On 50S ribosomal protein L21 from a Thermoleophilia bacterium, the binder covered a set of strands bearing hydrophobic side chains, along with neighbouring loops and a helical stretch rich in lysine and arginine. All structures and binding outcomes described here were computed, not measured.

Target sequence: MYAVIEIAGKQQRVDQGRWFLVDQPEEQELETRVLLVVDGDKVVTGDDALKAKITLSKAGTVRIRGKRSMKFKTKEARSQKRMLGYRRTLVKVTCDKIAL

Starting minibinder, 63 residues: GDGENVDIEPEDLQAYVDRATEENAEWLIQVIQILLAASDDPDERRIFRSLLRQLYARFYPNQ

A model of the two together, with the target as the first chain:
Amino acid sequence: MYAVIEIAGKQQRVDQGRWFLVDQPEEQELETRVLLVVDGDKVVTGDDALKAKITLSKAGTVRIRGKRSMKFKTKEARSQKRMLGYRRTLVKVTCDKIAL
Amino acid sequence: GDGENVDIEPEDLQAYVDRATEENAEWLIQVIQILLAASDDPDERRIFRSLLRQLYARFYPNQ
């Protein structure tokens, strides 16, 4: 059984007992909307999918951090400069249960 | 669970891919997929696609 949900502004396939990464701040609540559920040959959509209950848990974070430039006297390292300022946090989310 | 807190330096992503194992390949793929989706720089996107290709070739060769 799996679902497709809207989370963090995108569509995400969610399989029961599996995990995925979400591009959102660590402190932000997991806000979801169920778009469809697939259970074997049965496909549930629309208003019936909205009745589905999905239990999600946060299981950690991935922090992507470019090294800060300690000192750059020159300003010519354009691609290096882009990577050095990069910062993003991803949240690892587990799907504990999908219930229709 | 307990704190899978990982710090990644994006300028060193190739080294992370080179060191990838079956244990961490799936989440590294998802990390790079998210970075690719968020990037509007063609050079960054080319790098991220190359890294994903390498991971799939090593860990999911029949895909």

The binder's short strand, V6 to I8, paired through its backbone with target T61, R63 and R65. The acidic loop that followed met target K67, and the second helix lay across target W19, L21, V62 and I64. Each candidate carried one mutation in the template, the best design up to that point.

## Candidate 1: D2P

With D2P, in the binder's N-terminal loop, computed binding went up. The aspartate had made no lasting contact, whereas the proline's backbone formed a hydrogen bond with target K92. Proline restricts backbone motion and may have steadied this end of the chain. The mutation entered the template.

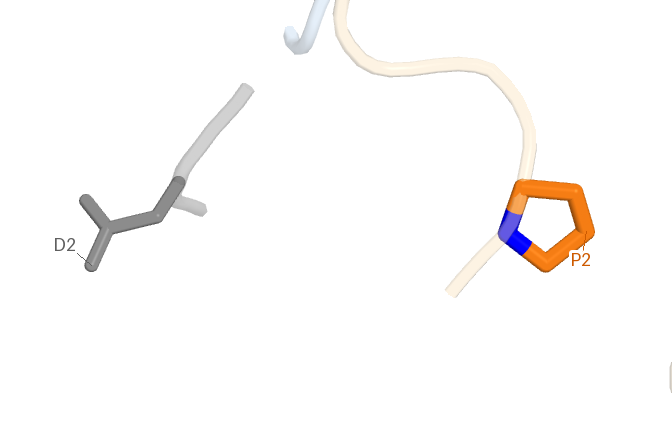
D2P with the old binder laid onto the new pose, old side chain gray and new one orange; target residues, blue in close-ups, are too distant to appear here. Only one of the repeated predictions is pictured each time, with dashes for its possible hydrogen bonds; the text counts only contacts that most of the models share.

## Candidate 2: L35I

L35I, in the second helix, ranked far lower and was dropped. Isoleucine touched target I64 and Y86 just as leucine had, but contacts elsewhere disappeared, including binder P10 with target Y86 and binder W27 with target L21. Branching closer to the backbone may have shifted how the helix sat.

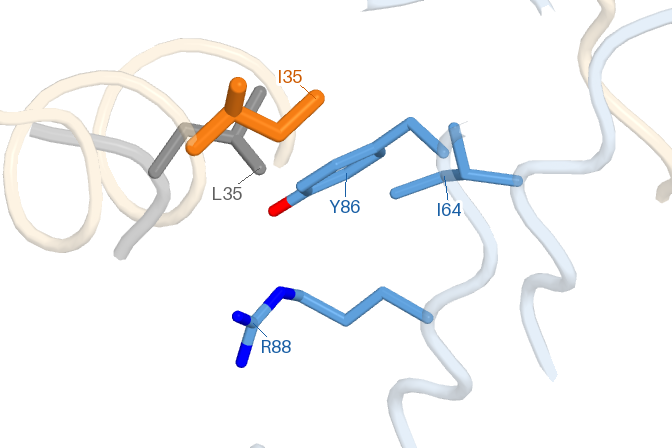
L35I beside target I64, Y86 and R88.

## Candidate 3: A38E

The second-helix mutation A38E was predicted to bind far worse. Alanine had only grazed target R88, and with glutamate the binder could not be placed reliably. Although an arginine might seem to invite an acid, the site possibly lacked room, or nearby target D23 repelled the charge. Alanine stayed.

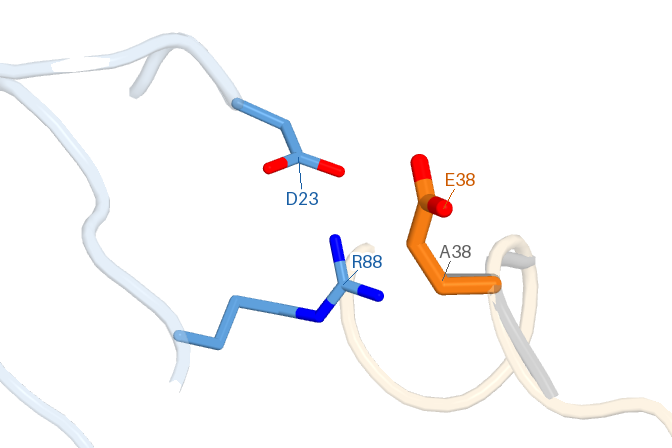
A38E laid onto the template's pose, with target D23 and R88.

## Candidate 4: N5L

Computed binding went down sharply with N5L, just before the binder's strand. Leucine rested against target T61 and R63 but could not reproduce asparagine's hydrogen bond to T61, and the binder also lost polar links to target K92 and K67. Hydrogen bonding apparently served this strand edge better than added grease, and asparagine was kept.

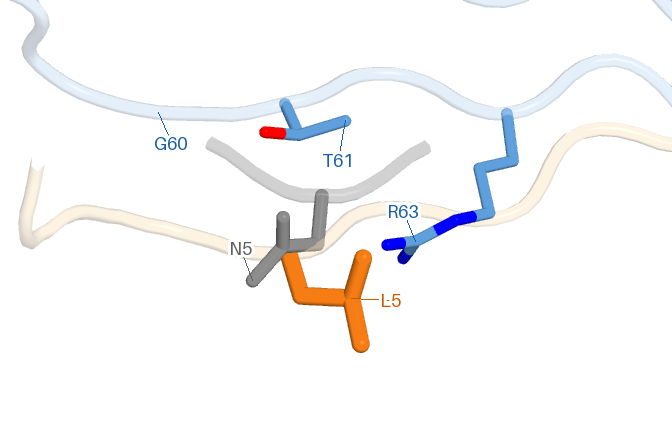
N5L with target G60, T61 and R63.

## Candidate 5: I47W

I47W, in the third helix, ranked higher and was carried forward. Isoleucine had no consistent partner, while the larger tryptophan reached target S79 and Q80. Binder E11 gained a backbone hydrogen bond to target Q80 and binder D43 met target R78, although the bond to target K92 lapsed. The broad indole ring probably helped by extending the interface along the target's helical stretch.

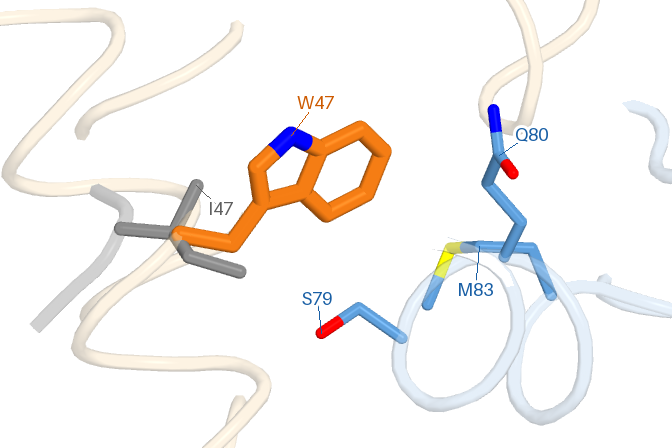
I47W near target S79, Q80 and M83.

## Candidate 6: I32L

The candidate with I32L, in the second helix, was predicted to bind worse and was set aside. Neither side chain engaged the target steadily, so direct contacts did not explain the result. Binder D7, I8 and E11 each lost some packing, which suggested an indirect effect through the binder's fold.

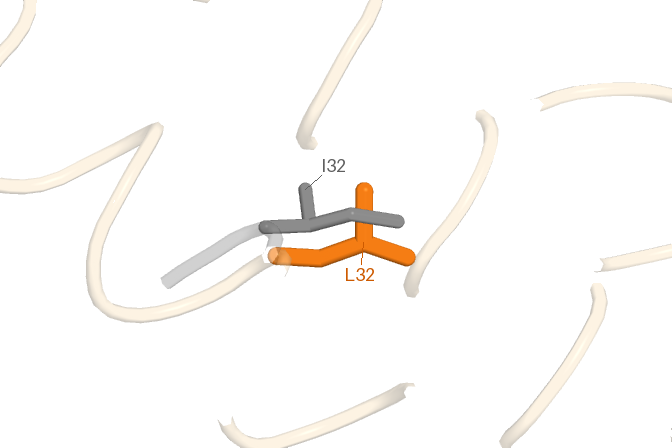
I32L, with no target residue near enough to be drawn.

## Candidate 7: V31L

V31L sent computed binding far down. Valine, in the second helix, had nestled against target L90, whereas the leucine variant yielded no dependable model of the complex. Both residues are hydrophobic, so the likelier difficulty was fitting a longer side chain into a tight space. The template retained valine.

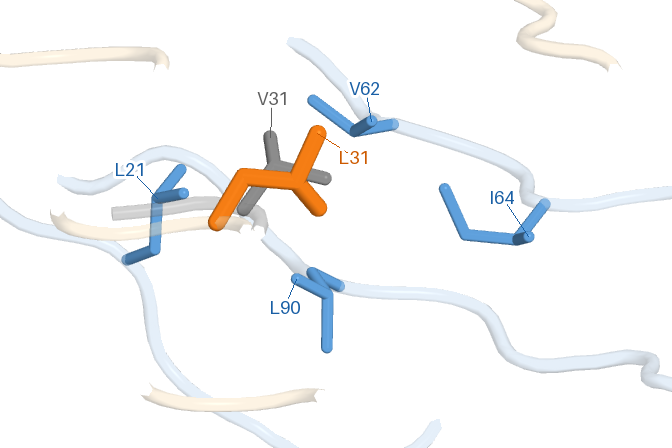
V31L among target L21, V62, I64 and L90.

## Candidate 8: E26M

Earlier in the same helix, E26M ranked far below the template and was discarded. Glutamate had both leaned on target W19 and formed a salt bridge with target R18. Methionine preserved only the W19 contact, implying that the charge pair was an important part of what glutamate supplied.

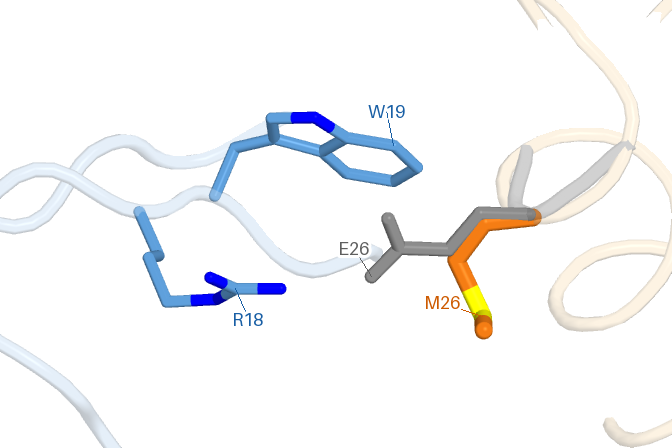
E26M beside target R18 and W19.

## Candidate 9: E11M

E11M, in the loop after the binder's strand, was predicted to bind worse. Glutamate had lain against target G66, K67, Q80 and M83, hydrogen bonding to the K67 backbone and, through its own backbone, to Q80. Methionine kept only the packing with Q80, and binder D12 lost its salt bridge to target K67. Similar length seemed insufficient without the polar tip, and glutamate remained.

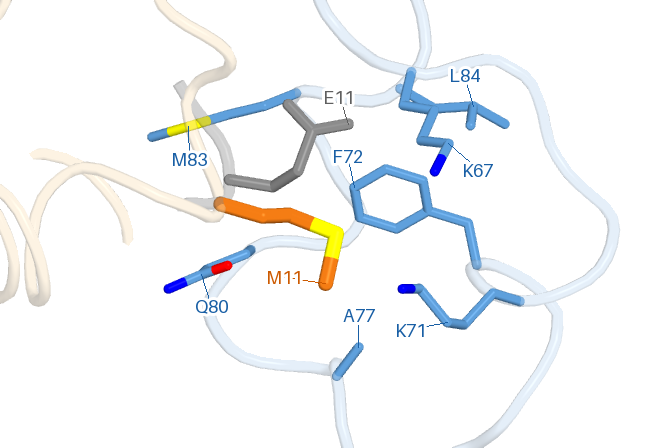
E11M with surrounding target residues, including K67, Q80 and M83.

## Candidate 10: W27F

Computed binding went up with W27F, in the second helix, and the mutation joined the template. Phenylalanine covered the same target residues as tryptophan: W19, L21 and V62. Elsewhere, binder V31 parted from target L90 and binder D43 from target R78, so the contacts offered no clear reason for the gain. The smaller ring may have fitted the hydrophobic patch more comfortably.

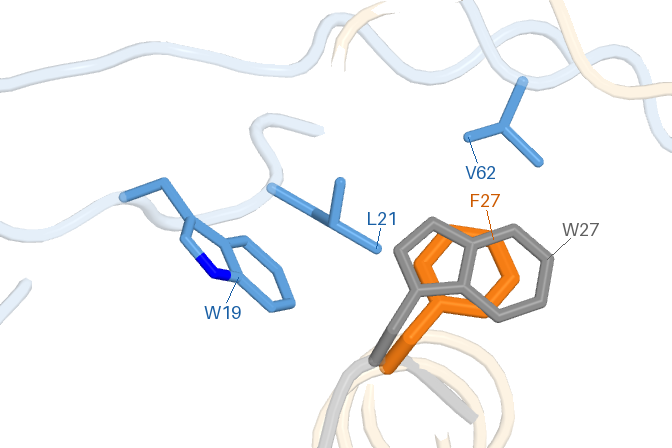
W27F against target W19, L21 and V62.

## Candidate 11: F27M

At the same position, F27M ranked far lower. Methionine still reached target W19 and V62 but no longer L21, and the binder's loop lost contacts with target Y86 and K67. Both aromatic residues had spanned the whole patch, suggesting that a flat, rigid ring suited it better than a flexible chain. Phenylalanine was retained.

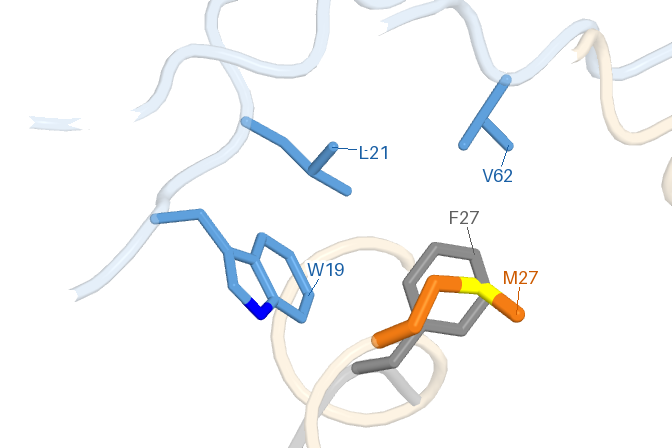
F27M against target W19, L21 and V62.

## Candidate 12: E11G

With the loop mutation E11G, computed binding went down, and the template stood. Glycine held no stable contact, giving up glutamate's packing against target G66, K67, M70 and Q80 along with its hydrogen bonds. The salt bridge from binder D12 to target K67 also disappeared, consistent with a loop that had lost an anchor.

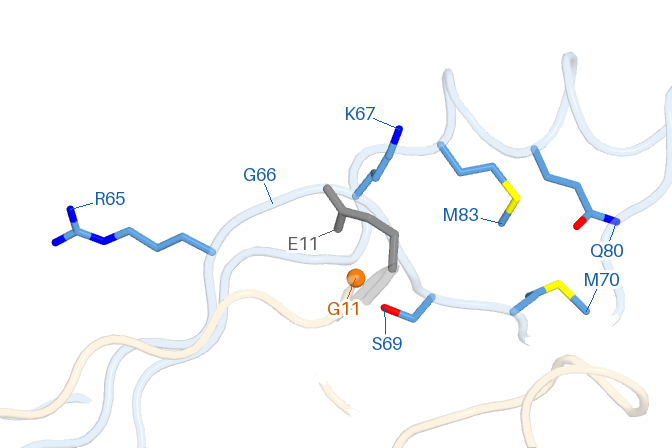
E11G with nearby target residues, including G66, K67, M70 and Q80.

## Candidate 13: L35Y

L35Y was predicted to bind far worse and was not adopted. Leucine had sat against target I64 and Y86, but no trustworthy bound arrangement emerged for tyrosine, whose ring may have been too bulky. Taken with L35I, this pointed to a second-helix site sensitive to both size and branching.

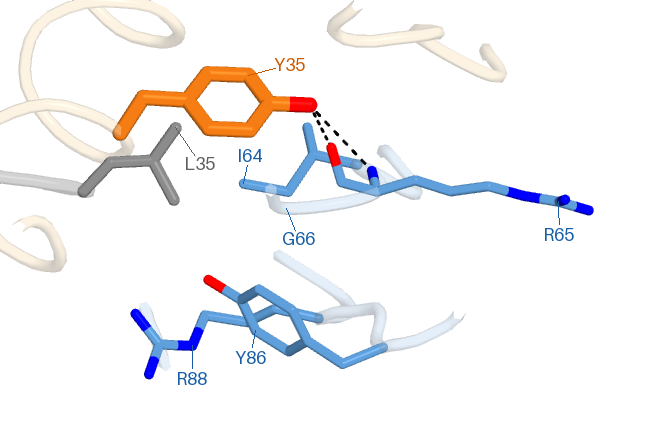
L35Y near target I64, R65, G66, Y86 and R88.

## Candidate 14: D12Q

D12Q, in the acidic loop, left computed binding essentially unchanged, and the template kept aspartate. The salt bridge to target K67 gave way to a glancing contact, while binder E11 gained packing on target M83 and binder P10 lost it on target Y86. The bridge appeared dispensable, as charge pairs exposed to water often are, so its loss alone probably did not explain the earlier declines.

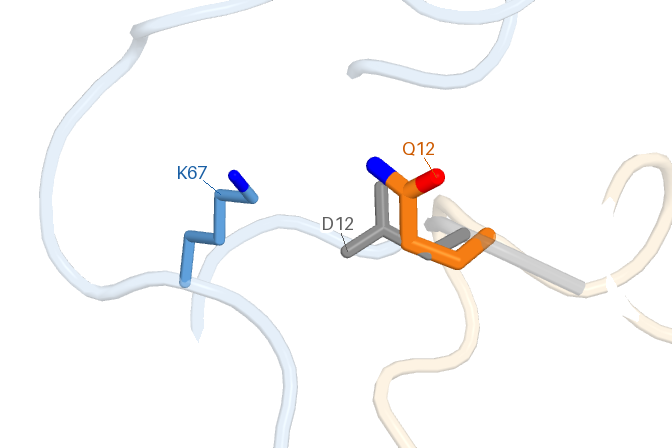
D12Q beside target K67.

## Candidate 15: P10G

In the same loop, P10G ranked far lower and was rejected. Proline had fitted against target I64, R65, G66, M83 and Y86, whereas glycine offered only a hydrogen bond between its backbone and that of target R65. Removing the ring likely cost both a packing surface and the stiffness that shaped the loop.

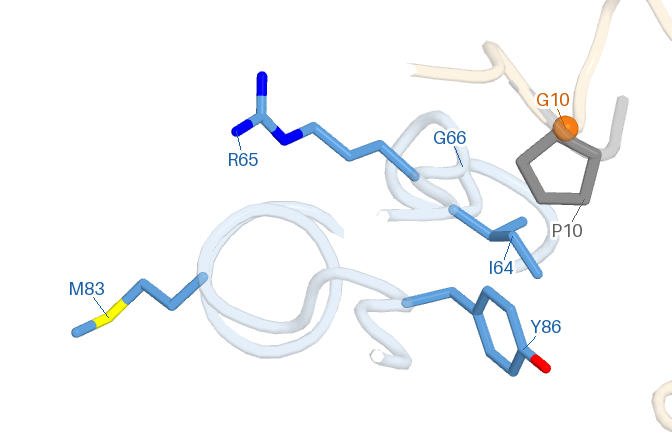
P10G among target I64, R65, G66, M83 and Y86.

## Candidate 16: E11V

The E11V candidate was predicted to bind worse, leaving the template as it was. Valine touched target L84 in place of glutamate's partners G66, K67, M70 and Q80. Like methionine and glycine, it lacked a side chain able to hydrogen bond to the target K67 backbone, a plausible common cause for all three results.

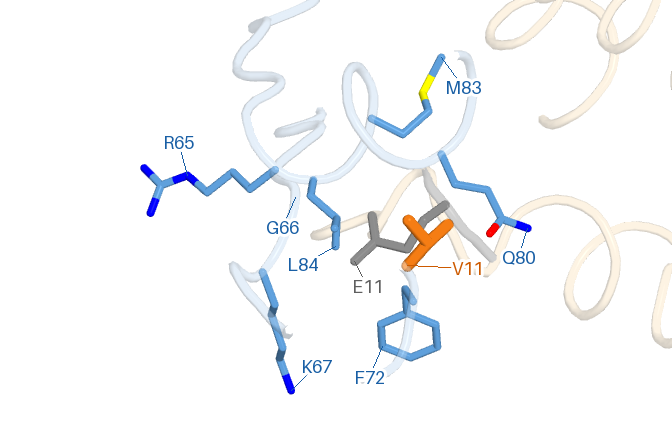
E11V with nearby target residues, including G66, K67, Q80 and L84.

## The design and the target's preferences

The best design of the series carried D2P+W27F+I47W. It ranked far higher than the start, and its interface was predicted with confidence.

Final sequence: GPGENVDIEPEDLQAYVDRATEENAEFLIQVIQILLAASDDPDERRWFRSLLRQLYARFYPNQ

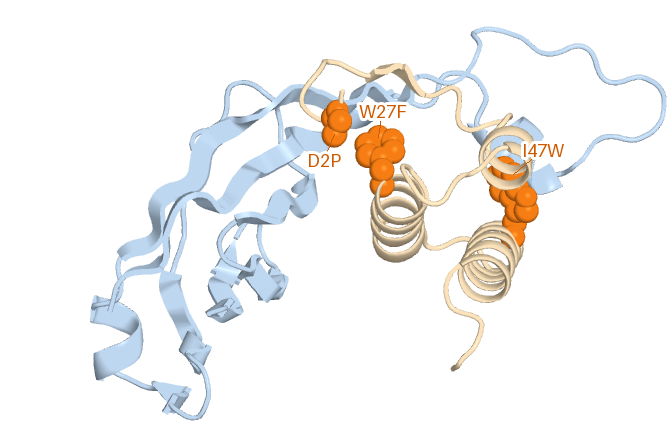
The final complex, target pale blue and binder pale orange, with the side chains of D2P+W27F+I47W as orange spheres.

The predictions favored a binder whose strand, V6 to I8, paired with the target's backbone, flanked by a hydrogen-bonding N5 and a rigid P10, with proline also preferred at position 2. They favored glutamate at binder position 11, facing the backbone of target K67, and at 26, facing target R18. The charge at binder position 12 mattered little.

In the binder's helices, computed binding was best with a compact aromatic ring at 27 over target W19, L21 and V62, leucine at 35 against target I64 and Y86, and tryptophan at 47 reaching target S79 and Q80. The changes to avoid, by these predictions, were a longer side chain at binder V31, an acid at A38, altered branching at I32 or L35, a bulky ring at 35, loss of the ring at 10 or 27, and nonpolar replacements at 5, 11 or 26.